The starting design is an 83-residue minibinder that lays its fifth strand alongside a strand of Protein DSS4 from Saccharomyces cerevisiae.

Target sequence: MSKATCSFEGCHSAVITINDDNIINLPEQVHSEFKLLENRTMRDATPSESNFLVVPDVWDFDNVGVSREIPSSILGDLSDKSDFVFEYGNSSWKIKKCLKYLICADCDKGPIGIICKVQDQTKNEERVLHLLSLRSLQIMGRN

Starting design: NRIINGIRVMDVYIEEEDFESLSPEEFLEKTESRVEGVEEAGLYQKGNSYQFIFIAPDGKQLLVLEITPKDDHYKIRRLPPQN

Backbone model:
Amino acid sequence: MSKATCSFEGCHSAVITINDDNIINLPEQVHSEFKLLENRTMRDATPSESNFLVVPDVWDFDNVGVSREIPSSILGDLSDKSDFVFEYGNSSWKIKKCLKYLICADCDKGPIGIICKVQDQTKNEERVLHLLSLRSLQIMGRN
Amino acid sequence: NRIINGIRVMDVYIEEEDFESLSPEEFLEKTESRVEGVEEAGLYQKGNSYQFIFIAPDGKQLLVLEITPKDDHYKIRRLPPQN
């Protein structure tokens, strides 16, 4: 099983154990749109995609920080981004709005992900999901 | 975020429609309703942190959360159950 850890030297806080069933792919623009922290020593995704981990509940994290406010200059309304969609739990979801950042709880560096409002494109139901950017973190395999 | 009864209102839980600031007691109640198999939930203040302990009918701890408010974020940590 693999763990996502903080990529900064002297930290390496354990953020979450990766559930491979919850890994999704999003367009590269999601990472750049939210100015997510990039771990430059780990580049294994295609240029057109960025891998995220869907974390449905906040208590699934081992350690995480959640921002109080998000400056409007960093994040905006996403309703018109037609390609900000992903498959999760046998449904197709569209990212509608970014609500908060995720950061490392121990060193405060980030953002390493977002908390967003998403809409099921078939049932038109909305929910909140935590999307953790795997490009922002160090991935460590353990048995 | 505002101070209520000397305790800052925490912005740890986000509802589907809007951001919602929750007191520690409100967070306990909402989390209890969402965690499967909870019989009893407890809230304890430890210094600047709040511990939330969720207990199954057999008395075992199902989930232990520690939330530490900071100036511009919340630290959320899952602690090992003590059984």

Binder residues D72, Y74, I76 and R78 form backbone hydrogen bonds with target residues R68, V66, V64 and D62, respectively. Beside this pairing, the binder's second helix and fourth strand gather around the target's W59. All structures and outcomes here are computed predictions, not laboratory measurements.

## Round 1: positions 19, 70 and 76

F19→L changes a first-helix residue without lasting contacts, K70→P a loop residue whose backbone bonds to target R68, and I76→L a strand residue resting on target V58 and V64. With these changes included, the binder is predicted to fall far behind the starting design, which remains the incumbent. No reliable pose emerges. Proline may distort the loop leading into the paired strand, but its effect is not isolated.

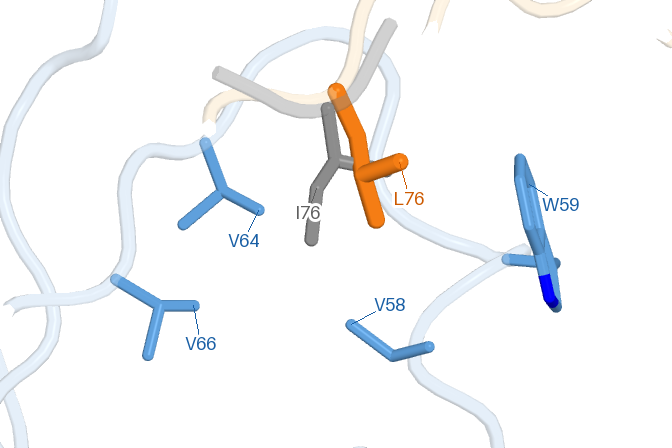
I76→L with target V58, W59, V64 and V66, showing the old side chain in gray, the new in orange and target residues in blue. In every panel, a dashed line is a polar contact in that particular model; the text goes by what most predictions agree on, which may be fewer bonds.

## Round 2: positions 15, 17, 27 and 51

E15→S, E17→D, F27→R and Q51→M all replace residues lacking stable contacts. Should they be adopted, the target is expected to be held about as tightly, so the incumbent stays. In a shifted pose, S15 hydrogen-bonds to target H130 and D17 grazes target K100. Gains and losses around target V58 and W59 may cancel.

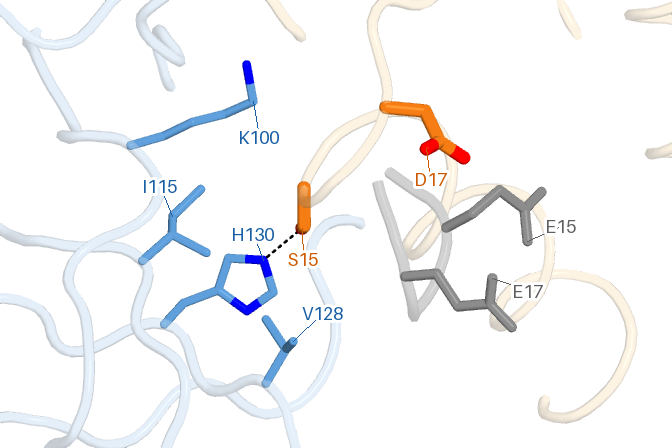
E15→S and E17→D with target K100, I115, V128 and H130, the old binder overlaid on the new pose.

## Round 3: positions 1 and 75

N1→Y alters the unengaged terminus, while K75→M removes a lysine that lies against target A105 and forms a salt bridge with target D106. Following these changes, the modelled complex is less stable, and neither is kept. The binder cannot be placed with confidence; losing the charge pair may matter in this starting arrangement.

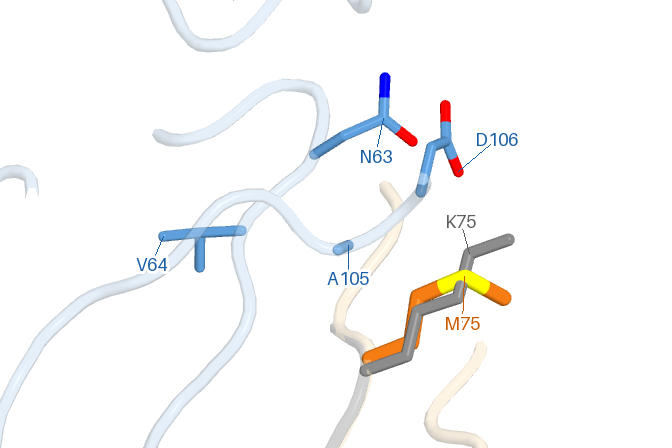
K75→M with target N63, V64, A105 and D106.

## Round 4: positions 11, 34, 35 and 78

D11→E lengthens a residue that brushes target R68, and R34→D and V35→W replace helix residues touching target W59. R78→F removes an arginine that bonds to the target backbone at W59 and D60 and pairs with its D62. The predicted verdict is a far worse binder, and the set is dropped. No dependable pose is available, but phenylalanine cannot replace arginine's polar bonds, and tryptophan may crowd target W59.

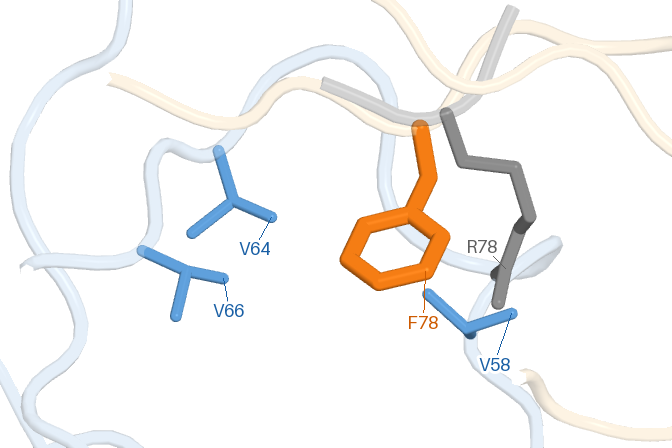
R78→F with target V58, V64 and V66, the old binder overlaid on the new pose.

## Round 5: positions 24, 27, 30 and 71

P24→S, F27→K and K30→M alter second-helix residues without persistent contacts, and D71→P a loop residue whose backbone bonds to target R68. As long as they are included, the binder is predicted to outbind the incumbent, which it replaces. P71 keeps the backbone bond, the helix positions remain unengaged, and a shift in pose gives binder E20 a salt bridge with target R68. Proline may stiffen the loop usefully, although no single change can take the credit.

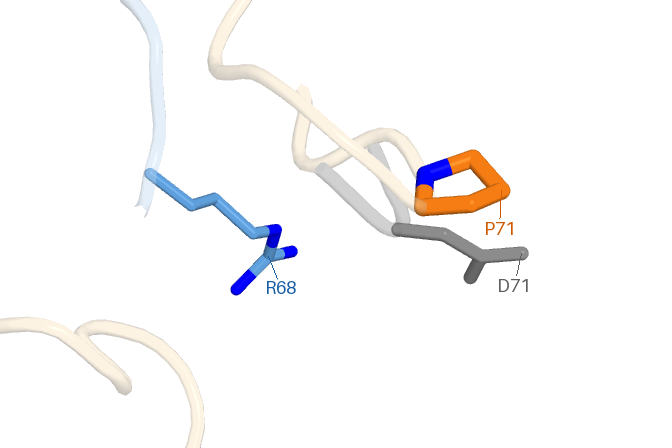
D71→P with target R68.

## Round 6: positions 34, 37 and 73

R34→L and G37→S affect helix residues currently without steady contacts. H73→Y replaces a histidine that touches target I103 and hydrogen-bonds to target D108. Should these be adopted, the target is predicted to be held far more tightly, and all are carried forward.

Y73 retains the hydrogen bond and spreads across target G65, I103, A105 and D108. The pose moves again: binder F19 and L22 reach target W59, and S24 bonds to the backbone of target V128, while E20 and Y74 release target R68. The larger ring plausibly fills its site better, though the helix changes may contribute.

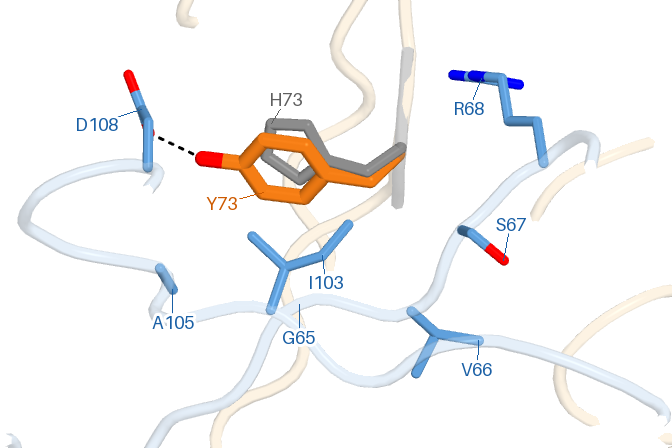
H73→Y with target G65, V66, S67, R68, I103, A105 and D108.

## Round 7: positions 35 and 76

V35→I enlarges a residue grazing target R68, and I76→L reshapes one now resting on target V66. Following these changes, the computed complex is about equally stable, and the incumbent stands. L76 turns to target V58 and preserves its backbone bond to target V64. Contacts lost by binder P71 and Y73 may offset any benefit.

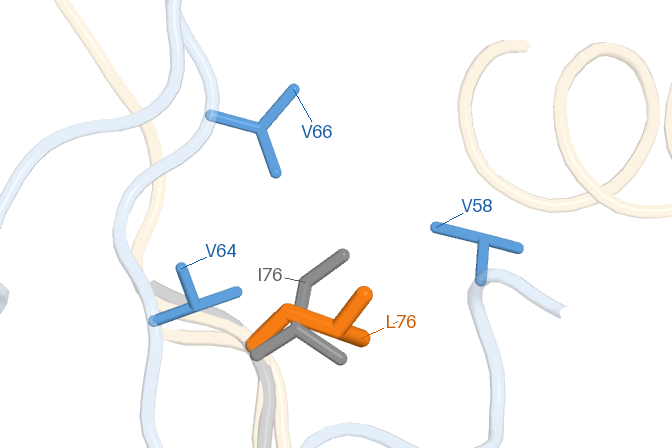
I76→L with target V58, V64 and V66.

## Round 8: positions 27 and 76

K27→Y replaces a lysine that now lies against target W59 and forms a salt bridge with target D57; I76→S removes the hydrocarbon touching target V66. The prediction is a far weaker binder, and both are discarded. The pose shifts, Y27 meets target V58, and S76 retains only its backbone bond. Binder L22, S24 and E25 also lose interactions. A small polar residue probably suits the valine patch poorly, but the tyrosine may share the blame.

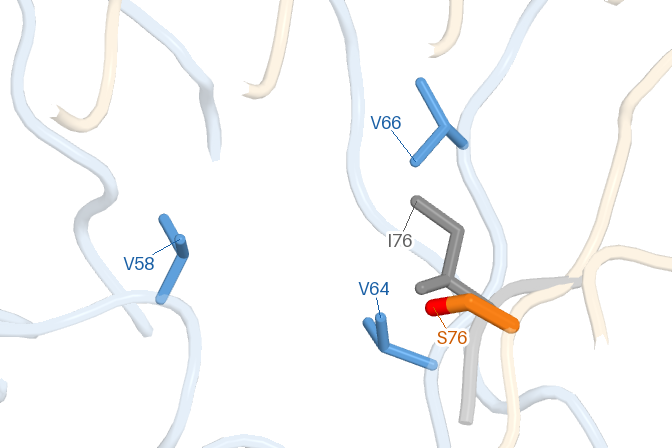
I76→S with target V58, V64 and V66.

## Round 9: positions 69 and 82

P69→L changes a residue just reaching target R68, and Q82→N one in the unengaged tail. With both included, the binder is expected to edge past the incumbent, and it takes over. L69 still only brushes the target and N82 finds no regular partner, so the contacts leave this slight gain unexplained.

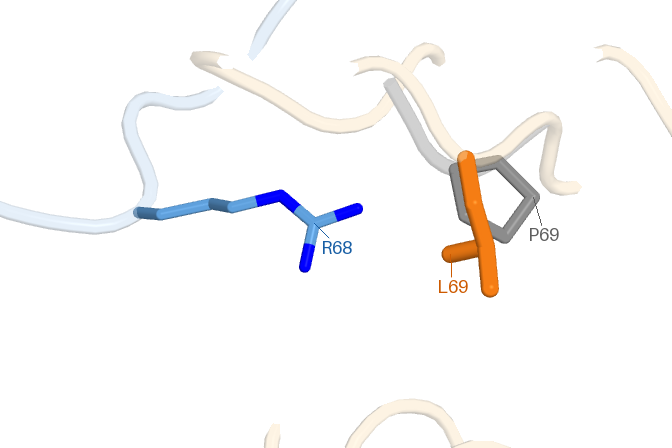
P69→L with target R68.

## Round 10: positions 19, 39, 71 and 72

F19→L alters a contact with target W59. E39→Y, P71→Y and D72→S replace residues that meet target R68 through a salt bridge, a glancing touch and a backbone bond, respectively. Should they be adopted, the predicted grip is about the same, so none is retained. L19 and S72 preserve their contacts, Y71 has no lasting one, and Y39 rests on and hydrogen-bonds to target R68. Binder E36 takes over the salt bridge, which may compensate.

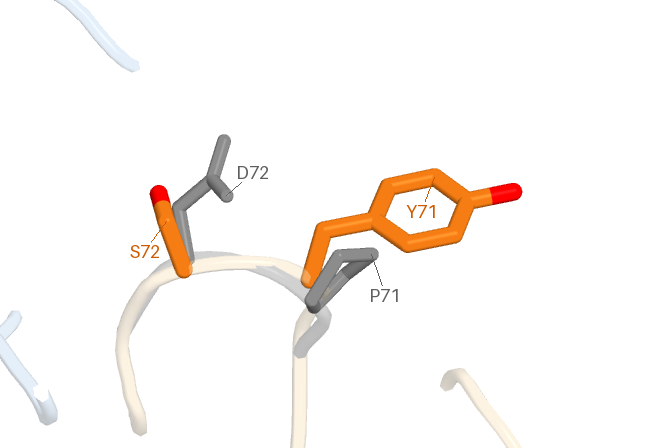
D72→S and P71→Y, with no target residue near enough to draw.

## Round 11: positions 27 and 73

K27→R exchanges the basic residue beside target D57 and W59, while Y73→H shrinks the ring covering target G65, I103, A105 and D108. Following these changes, the modelled complex is less stable, and the incumbent remains. R27 reproduces the lysine's contacts. H73 still bonds to target D108 but leaves G65 and A105 on the target uncovered, and binder K70 loses its salt bridge. Reduced packing at position 73 seems the likelier cause.

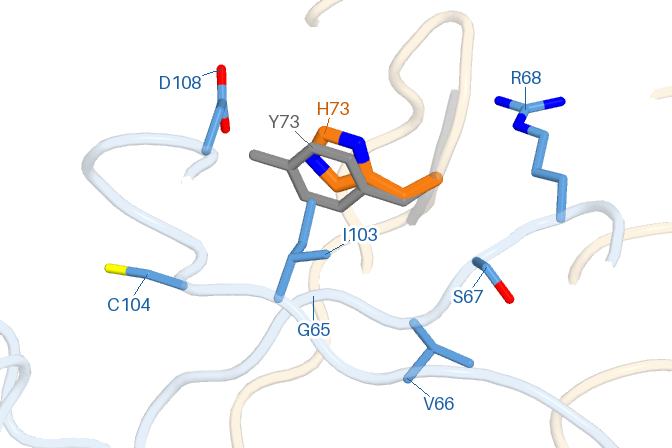
Y73→H with target G65, V66, S67, R68, I103, C104 and D108.

## Round 12: positions 30, 72 and 73

M30→V shortens a residue now touching target W59, D72→T alters the backbone partner of target R68, and Y73→I removes the ring bonded to target D108. The set is predicted to be roughly neutral and is not kept. V30 and T72 maintain their contacts, I73 settles against target V66 and S67, and binder K75 and R78 gain bonds to the target backbone. Together these may make up for the tyrosine.

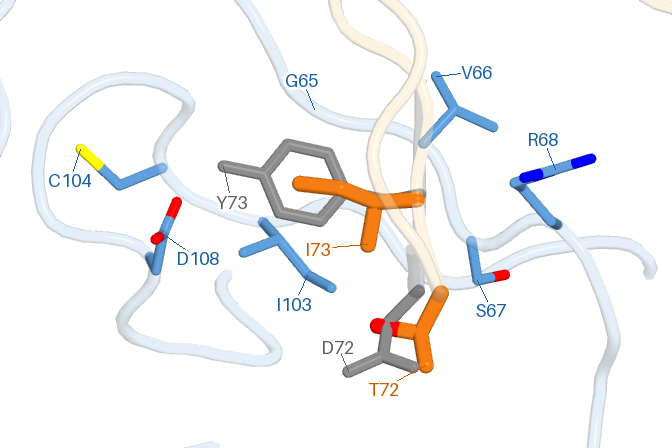
Y73→I and D72→T with target G65, V66, S67, R68, I103, C104 and D108.

## Round 13: positions 15 and 76

E15→S changes an unengaged loop residue, and I76→L a side chain currently against target V64. As long as both are included, the binder is predicted to outbind the incumbent slightly, and both are carried forward. S15 makes no stable contact, while L76 reaches target V58 and keeps the backbone pairing. Leucine may fit marginally better, though its neutral showing in round 7 suggests that any advantage depends on context.

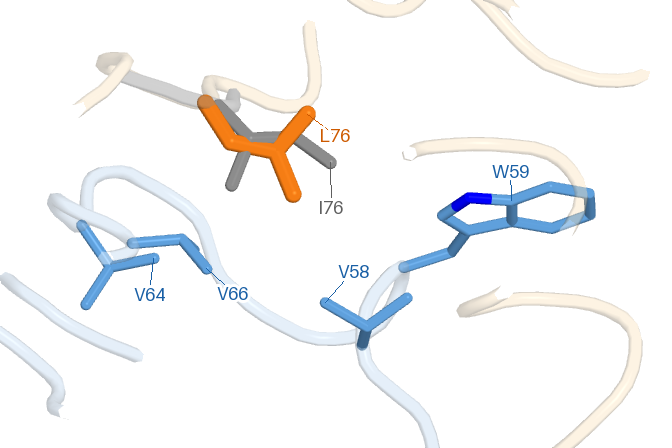
I76→L with target V58, W59, V64 and V66.

## Round 14: positions 27, 30, 75 and 77

K27→M and M30→Y alter neighbours of target W59, the former also paired with target D57. K75→L and R77→G replace residues resting on target A105 and N63, respectively. Should these be adopted, the target is expected to be held about equally tightly, and the incumbent stays. M27, Y30 and L75 preserve the packing, whereas G77 only skims the surface. New hydrogen bonds from binder S24 to target P56 and D57 may offset salt bridges lost at binder positions 27 and 78.

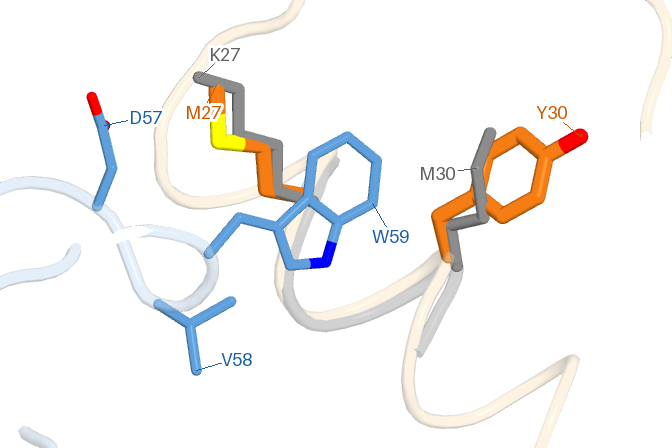
K27→M and M30→Y with target D57, V58 and W59.

## The resulting design

The best design comes from round 13, with a confidently modelled interface and predicted binding far better than at the start.

Final sequence: NRIINGIRVMDVYISEEDFESLSSEEKLEMTESLVESVEEAGLYQKGNSYQFIFIAPDGKQLLVLEITLKPDYYKLRRLPPNN

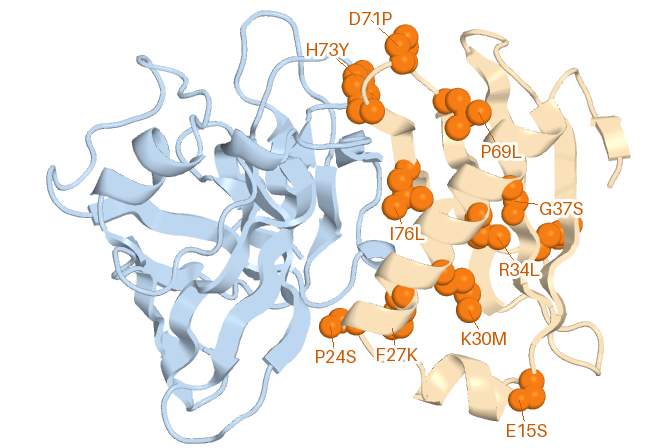
The whole final complex, with the target pale blue, the binder pale orange and side chains differing from the start as orange spheres.

The predictions favor a binder whose residues 72 to 78 pair through their backbone with the target between F61 and R68. Position 73 does best with a side chain that packs well: tyrosine is preferred to histidine, and isoleucine holds level alongside other changes. Position 76 suits leucine or isoleucine against the target's valines, and arginine at 78 complements target D62.

They also favor a hydrophobic cradle for target W59, built from binder F19, L22, M30, F54, L63 and L65, with T31 adding a hydrogen bond. A long, flexible side chain at position 27 completes it, and its charge appears dispensable. Binder E25, E32 and E39 pair with target K117, K100 and R68, respectively. The changes to avoid, each tested only in combination, are proline at 70, histidine at 73, serine at 76 together with tyrosine at 27, and phenylalanine at 78 together with aspartate at 34 and tryptophan at 35.